The binder covers a patch of a heavy metal transporter from the Parcubacteria group: a helical face with a nonpolar centre and charged edges, together with nearby loops and part of a strand.

Target sequence: METMNITISGMHCASCSRLITMDLEDIGVVVKINEQHNTGEIVFDPGKITREKIFDQIRKTGYEARELVS

Starting antibody Fv: VH: QVQLLESGGKLVKPGGSLRLSCAASGFTFSESSMIWIRQAPGKGLEWISYINDDGSYKIYADSLMGRFTISRDNAKNSLYLQMNSLRTEDTAVYYCARNVLERKPGSNEKIIDFHWGQGTLVTVSS VL: DIVMTQSPLSLPVTPGEPASISCRSSQSLLHGDRYTFLEWYLQKPGQSPQLLIYLASNRDSGVPDRFSGSGSGTDFTLKISRVEAEDAGVYYCMQSYQFPLTFGGGTKVEIK

Predicted complex (target, then binder):
């Protein structure tokens, strides 16, 4: 299991965080979203799913995400 | 069974303050985002404010000019609206509401579970 | 802000006849090619609003099938195939696409 921190753009609605959460759950990915800062913490198995596929799912949900590099 | 009960509405003078409460039952309050909506007598509906499940994210209608504060106490299953510098234009029935996007049981289909309280009347008059 | 425009403002209807209410948004409510964030509510006299249709076309639990919602993008319609006396009240559309959440001005349905 790996943890990835992301920023999310396009979150402007009452259902945004739940929609992203539910769509990521559909591909076996867990996210905790911070709506105040438009960030998320993603927990996933890199042996089962790639970062690229996670970002594609968020884009299909109608949002854009980038990995935070500290 | 979802129940939302607003209280605290009364007659107040312009410039005054008032705190509304909304008691919640029949659902996991701490996992639900909440909103306040108002309706002036004989008028349509106006969204006022939103608060997410843990209270870390709050949004207000610009028309409030920073005069209202939404808050919640998840231990008490309660939602609040602190109203300051009240004006006659704030006269309305105030509703709390639950707005939850959920997965329909046994399905990938998404539904909105939206419930309104009964409302509490705030009258701002000298 | 997304402006929601309803028509007509008032709709007198004979019982048993169809009714149609229009709602337009100032921008598309379609999100991600999948979700249209448009809801319809009915406020019966003396009551709080109740949800009829969510995500443009889905009836809420317990809503009779004479109610149907349609439309996408910016133009939406609520239809009542055969109006009953209990359908009287004010109908509102609301967009939940973005903050601030905004409502149409309402359509008062009166049973003749």
């Amino acid at each position: 299991m790996e943890t990835m921190n992301i920023t999310i753009s396009g979150m402007h609605c009452a259902s945004c965080s739940r929609l992203i959460t539910m769509d990521l759950e559909d591909i076996g990915v867990v996210v905790k979203i911070n709506e105040q800062h438009n960030t998320g913490e993603i927990v996933f198995d890199p042996g089962k799913i790639t970062r690229e596929k996670i970002f594609d799912q968020i884009r299909k949900t109608g949002y854009e995400a980038r990995e935070l590099v500290s | 069974q979802v129940q939302l009960l607003e209280s605290g509405g009364k007659l107040v003078k312009p410039g005054g303050s008032l705190r509304l409460s909304c008691a919640a039952s029949g659902f996991t309050f701490s996992e639900s985002s909440m909103i306040w909506i108002r309706q002036a007598p004989g008028k349509g509906l106006e969204w006022i404010s939103y608060i997410n499940d843990d209270g870390s994210y709050k949004i207000y209608a610009d028309s409030l000019m920073g005069r209202f504060t939404i808050s919640r106490d998840n231990a008490k299953n309660s939602l609040y609206l602190q109203m300051n510098s009240l004006r006659t234009e704030d006269t309305a029935v105030y509703y709390c509401a639950r707005n939850v996007l959920e997965r329909k049981p046994g399905s990938n289909e998404k539904i909105i579970d939206f419930h309104w309280g009964q409302g509490t009347l705030v009258t701002v008059s000298s | 802000d997304i402006v929601m425009t309803q028509s007509p403002l008032s709709l007198p209807v004979t019982p048993g006849e169809p009714a149609s209410i229009s709602c337009r948004s100032s921008q598309s409510l379609l999100h991600g090619d999948r979700y249209t964030f448009l809801e319809w509510y009915l406020q019966k006299p003396g009551q709080s609003p109740q949800l009829l249709i969510y995500l443009a076309s889905n009836r809420d639990s317990g809503v009779p099938d004479r109610f149907s919602g349609s439309g996408s993008g910016t133009d939406f319609t609520l239809k009542i195939s055969r109006v009953e006396a209990e359908d009287a009240g004010v109908y509102y559309c609301m967009q939940s696409y973005q903050f601030p959440l905004t409502f149409g001005g309402g359509t008062k349905v009166e049973i003749k």

Binder residues carry H: for the heavy chain or L: for the light chain, and target residues have no prefix. Numbering is sequential along each chain and follows no antibody scheme. All structures and binding outcomes here are computed predictions, with no measurements behind them.

## Mutant 1

Q: What does L:G32->N + L:R34->A, both in CDR-L1, do to the starting design?

A: It is predicted to improve binding and becomes the working design. Where glycine only grazes the target, L:N32 hydrogen-bonds to the backbone of K60 and T61 and rests against T61 and G62. This may outweigh losing the salt bridge from L:R34 to D23 and some contacts with H12 and A14, though neither substitution is tested alone.

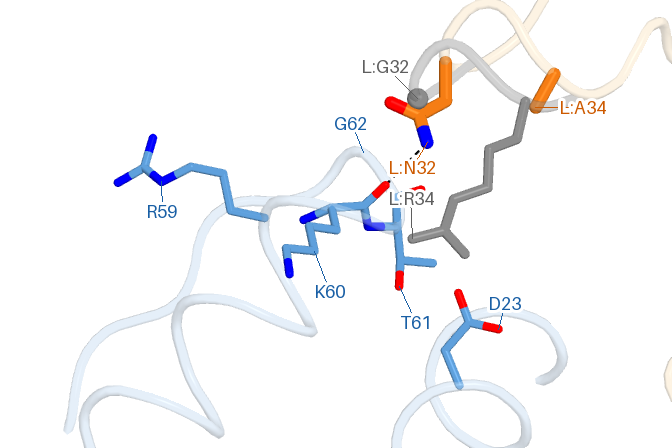
L:G32->N + L:R34->A near D23 and R59 to G62, with old side chains gray, new ones orange and target residues blue. Dashes in these pictures mark polar contacts in a single prediction; the discussion ignores those that don't recur across predictions.

## Mutant 2

Q: How does L:N32->G + L:D33->G, in the same loop, compare?

A: The modelled interaction gets weaker. Glycine at L:32 gives up the hydrogen bonds to K60 and T61, while L:33 has no lasting contact either way. Adjacent glycines may also loosen the loop.

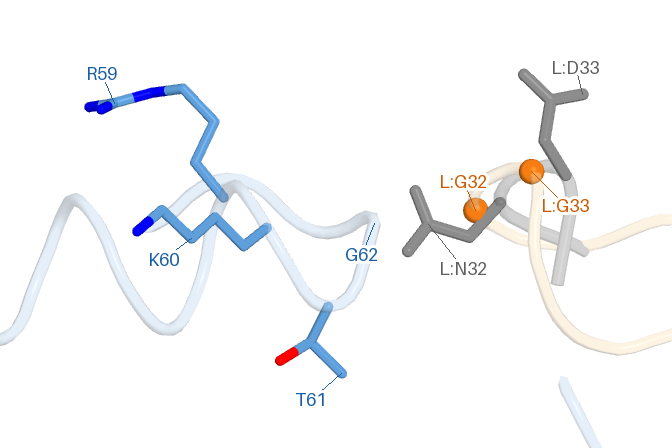
L:N32->G + L:D33->G beside K60, T61 and G62.

## Mutant 3

Q: What follows from L:N32->D + L:Y97->F, spanning CDR-L1 and CDR-L3?

A: The pair is expected to reduce affinity. Aspartate still touches G62 but loses the bonds to K60 and T61, plausibly because it lacks asparagine's amide donor. L:F97 stays against H12 without the backbone hydrogen bond, and H:R103 loses its salt bridge to E25.

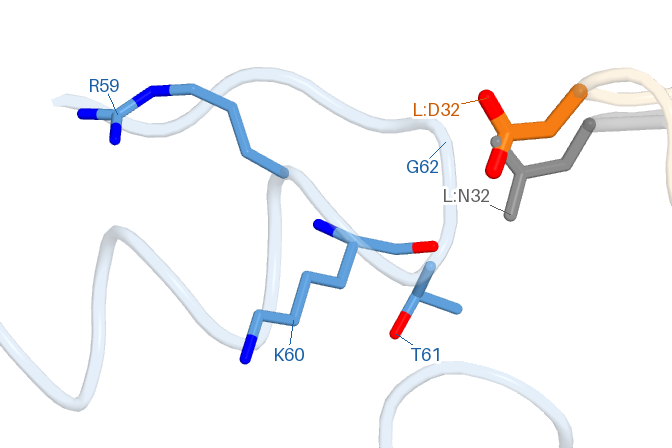
L:N32->D beside K60, T61 and G62.

## Mutant 4

Q: How does H:N108->D + L:S96->I, in CDR-H3 and CDR-L3, fare?

A: The modelled interface improves, and both substitutions join the working design. The contacts do not explain why: H:108 has no steady partner before or after, and L:I96 adds only a faint touch of S15 to serine's glancing contact with C13 and A14.

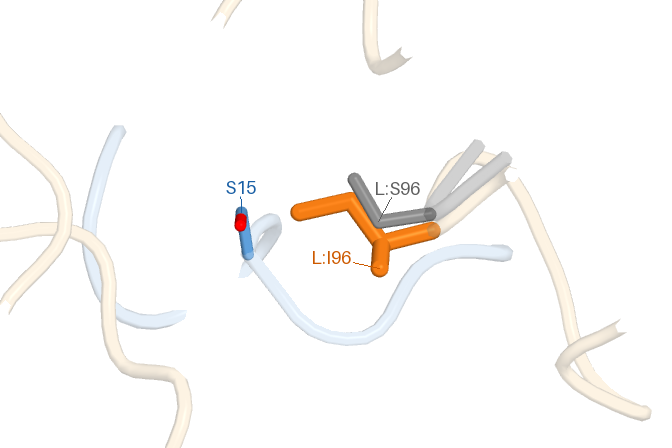
L:S96->I next to S15.

## Mutant 5

Q: What about the aromatic exchanges H:F114->Y + L:Y97->F?

A: Predicted binding is about the same, so the working design stands. Neither ring at H:114 engages the target. L:F97 keeps both the packing and the backbone hydrogen bond with H12, suggesting that the hydroxyl is dispensable and that L:D32 is the likelier problem in mutant 3.

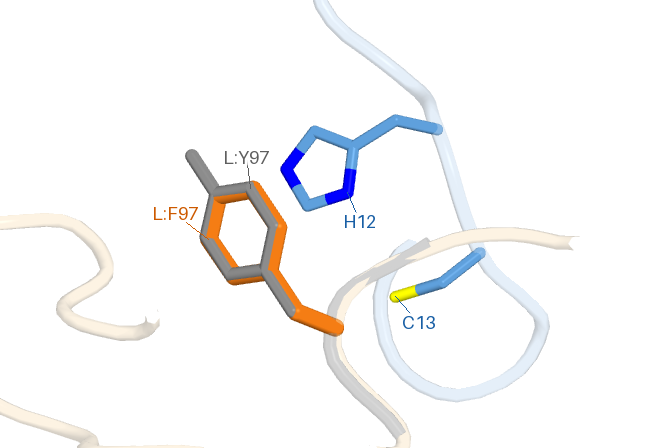
L:Y97->F by H12 and C13.

## Mutant 6

Q: What is the effect of L:D33->K + L:F99->M, in CDR-L1 and CDR-L3?

A: It is expected to hurt badly. The ring of L:F99 lies against A14, whereas methionine only skims H12, C13 and A14, and H:L101 also loses S15. A flexible chain may fit here less well than a flat ring, although the charge reversal at L:33 could contribute without direct contact.

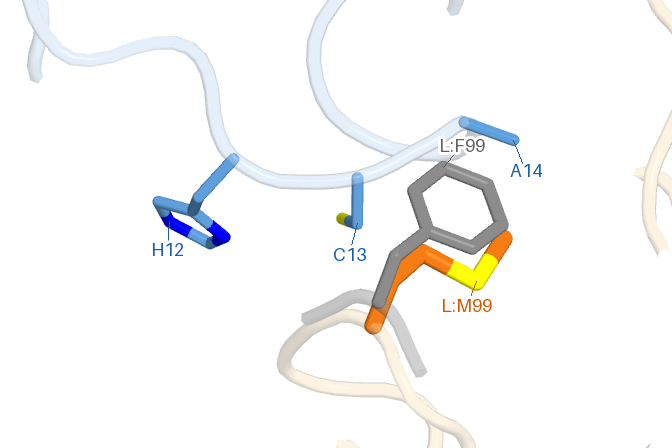
L:F99->M by H12, C13 and A14.

## Mutant 7

Q: What happens with H:L101->V + H:I112->V, which shortens two CDR-H3 side chains?

A: The modelled interface deteriorates. Leucine covers S15, L19 and M22 and makes a backbone hydrogen bond to R18; valine touches S15, R18 and L19 but loses M22 and that bond. H:V112 gains only faint contacts, and the salt bridges from H:E102 to R18 and H:D53 to K32 disappear. The cost cannot be assigned to either valine alone.

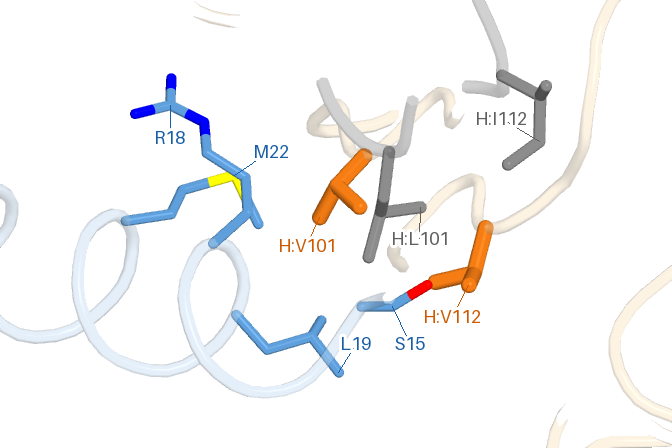
H:L101->V + H:I112->V facing S15, R18, L19 and M22.

## Mutant 8

Q: How does the light chain respond to L:F37->R + L:F99->V?

A: The pair is predicted to impair binding severely. The original rings sit on S15 and A14, respectively. The mutant cannot be placed reliably on the target, so lost aromatic packing is only a possible cause.

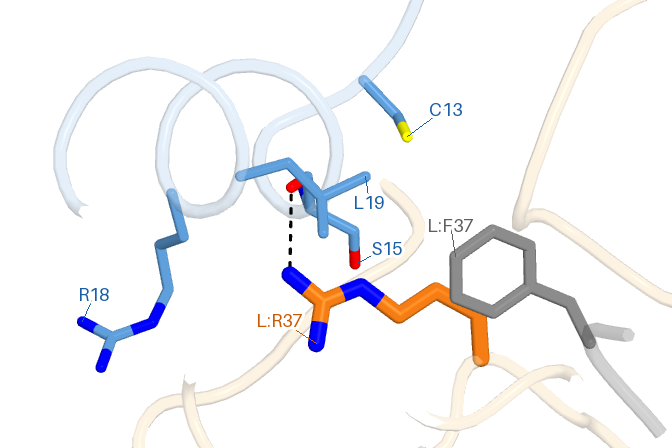
L:F37->R near C13, S15, R18 and L19.

## Mutant 9

Q: What comes of H:Y57->L + H:L101->D, in CDR-H2 and CDR-H3?

A: The modelled interaction gets much weaker. H:L57 keeps tyrosine's contacts with E35 and Q36. H:D101 hydrogen-bonds to S15 and pairs with R18, but it leaves L19 and M22, and H:E102 loses its own bridge to R18. New polar bonds probably cannot repay putting a charge beside this nonpolar patch.

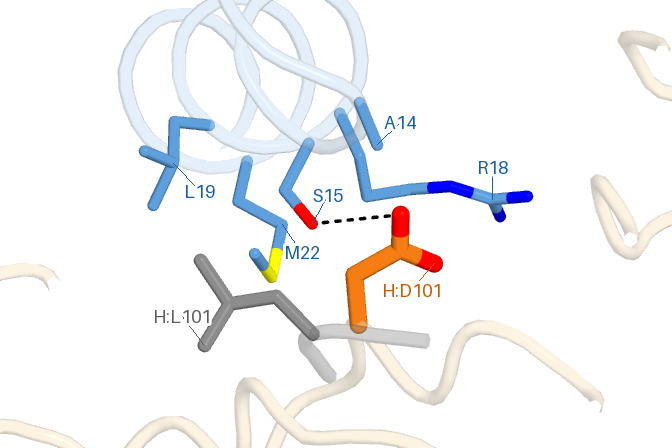
H:L101->D facing S15, R18, L19 and M22.

## Mutant 10

Q: And L:I96->M + L:Y97->V, neighbours in CDR-L3?

A: These are expected to hurt. L:M96 remains as marginal as isoleucine, while L:V97 loses tyrosine's packing and backbone hydrogen bond with H12, suggesting that a ring suits this histidine. CDR-L1 also shifts, with L:N32 trading its bond to K60 for one to Y63.

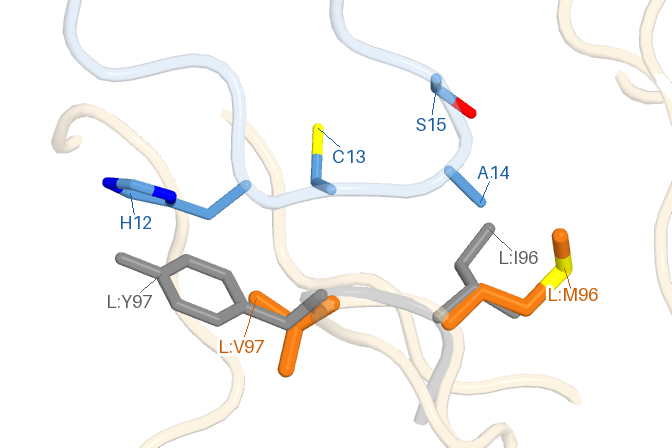
L:I96->M + L:Y97->V along H12 to S15.

## Mutant 11

Q: What does H:S56->N + H:R103->E, in CDR-H2 and CDR-H3, do?

A: It is expected to reduce affinity sharply, and no trustworthy bound arrangement emerges. H:S56 only brushes Q36, but H:R103 lies on M22, hydrogen-bonds to its backbone and forms salt bridges with E25 and D26. Those acidic residues would probably repel glutamate.

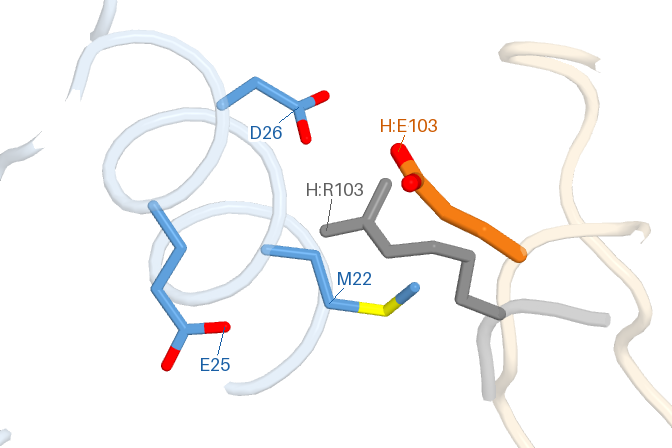
H:R103->E near M22, E25 and D26.

## Mutant 12

Q: How does L:Y35->R + L:F37->I, in CDR-L1, turn out?

A: The modelled interface deteriorates greatly. L:Y35 ordinarily rests on L19 and L:F37 on S15. Replacing them plausibly strips aromatic cover from the helix, but the mutant's placement is too uncertain to reveal new contacts.

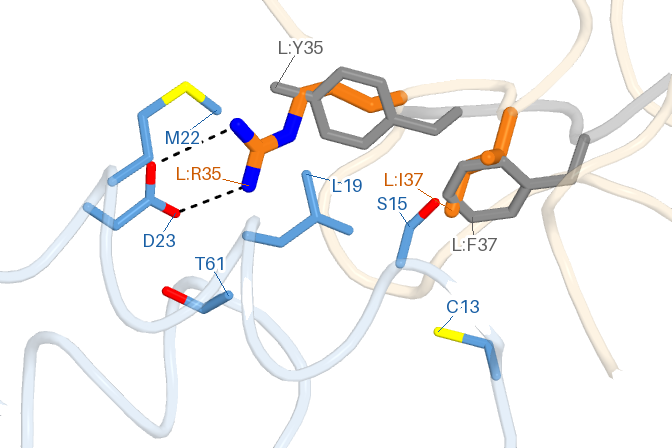
L:Y35->R + L:F37->I around S15, L19, M22 and D23.

## Mutant 13

Q: What results from H:L101->V + L:N32->P?

A: Little change in affinity is expected, and neither substitution is kept. Valine again loses M22 and the bond to R18; proline keeps G62 but drops the bonds to K60 and T61. New contacts from H:N99 to A14 and S15 may compensate. Apparently neither leucine nor asparagine is indispensable.

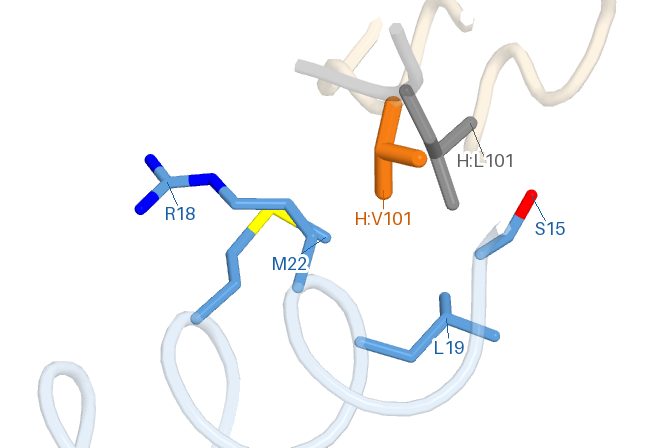
H:L101->V against S15, R18, L19 and M22.

## Mutant 14

Q: How does CDR-H3 take H:L101->F + H:E102->S?

A: The modelled interaction holds roughly level, leaving the working design unchanged. Phenylalanine retains S15, L19 and the backbone bond to R18, though not M22, and serine forfeits the salt bridge to R18. H:K110 gains contact with L19, perhaps offsetting these losses.

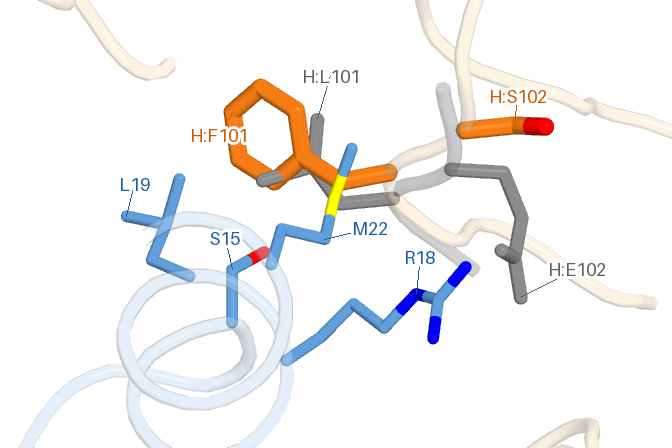
H:L101->F + H:E102->S facing S15, R18, L19 and M22.

## Mutant 15

Q: What about H:D54->I + L:Y35->G, in CDR-H2 and CDR-L1?

A: This is predicted to impair binding greatly. Isoleucine cannot keep the salt bridge to K32, and H:D53 loses its bridge too. Glycine removes the ring from L19, and other residues that move onto L19 seem not to make up the difference. Either substitution could dominate.

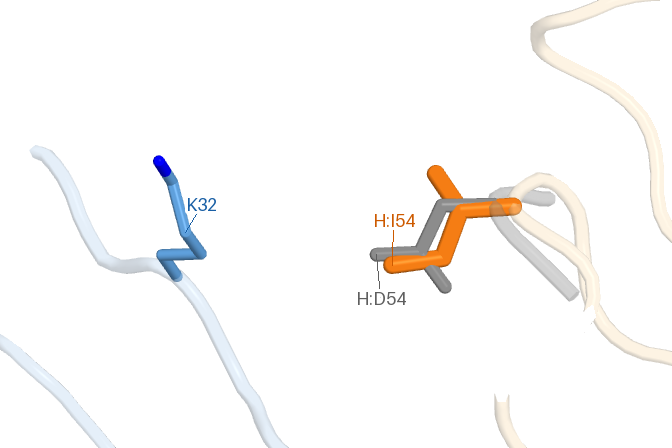
H:D54->I beside K32.

## Mutant 16

Q: Where does H:S56->V + H:V100->Y, in CDR-H2 and CDR-H3, lead?

A: The modelled interaction gets weaker. H:Y100 keeps valine's packing against R18 and adds a hydrogen bond, while H:V56 loses only a faint touch of Q36, so the contacts leave this result unexplained.

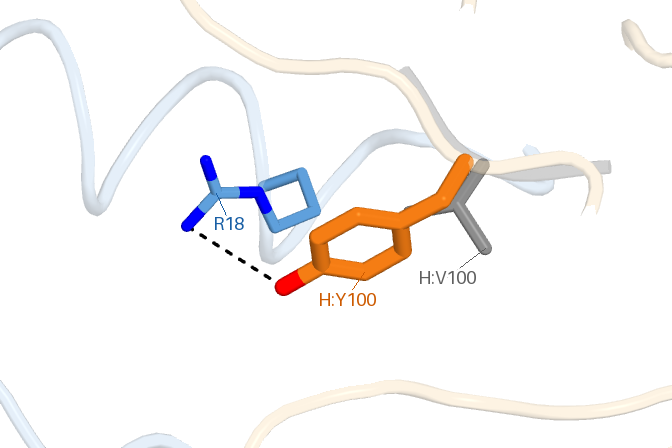
H:V100->Y beside R18.

## The resulting design

The best design is mutant 4, carrying L:G32->N + L:R34->A + H:N108->D + L:S96->I. Together these are expected to enhance affinity greatly over the start, with moderate confidence in the modelled interface.

Its sequence: VH: QVQLLESGGKLVKPGGSLRLSCAASGFTFSESSMIWIRQAPGKGLEWISYINDDGSYKIYADSLMGRFTISRDNAKNSLYLQMNSLRTEDTAVYYCARNVLERKPGSDEKIIDFHWGQGTLVTVSS VL: DIVMTQSPLSLPVTPGEPASISCRSSQSLLHNDAYTFLEWYLQKPGQSPQLLIYLASNRDSGVPDRFSGSGSGTDFTLKISRVEAEDAGVYYCMQIYQFPLTFGGGTKVEIK

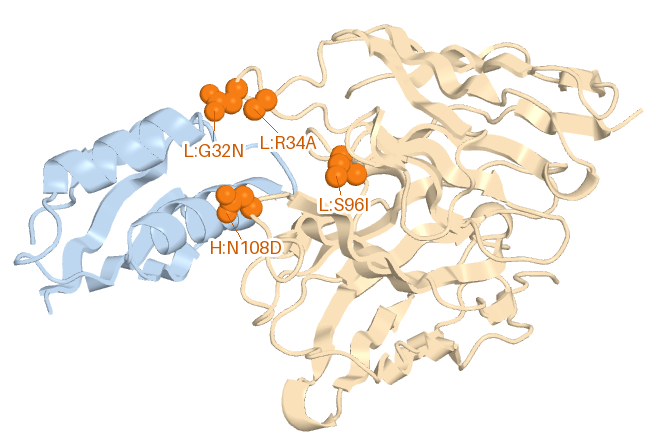
The final complex, with the target pale blue, the binder pale orange and side chains that differ from the start as orange spheres.

## What the target wants

Because substitutions come in pairs, preferences at single positions are inferences. At the centre, the predictions favor nonpolar cover for S15, L19 and M22: leucine or another hydrophobic residue at H:101, and rings at L:35 and L:37. They also favor rings at L:97 and L:99, against H12 and A14.

Around the edge, they favor complementary charges: H:R103 for E25 and D26, and aspartates at H:53 and H:54 for K32. H:K110 pairs with D23 but is never varied, and the bridge from H:E102 to R18 appears optional. Asparagine at L:32 suits the backbone of K60 and T61, though proline is tolerated in one pairing.

The changes to avoid, by these predictions, are acidic residues at H:101, H:103 or L:32, paired glycines at L:32 and L:33, and replacing the light chain's contacting rings with nonaromatic side chains.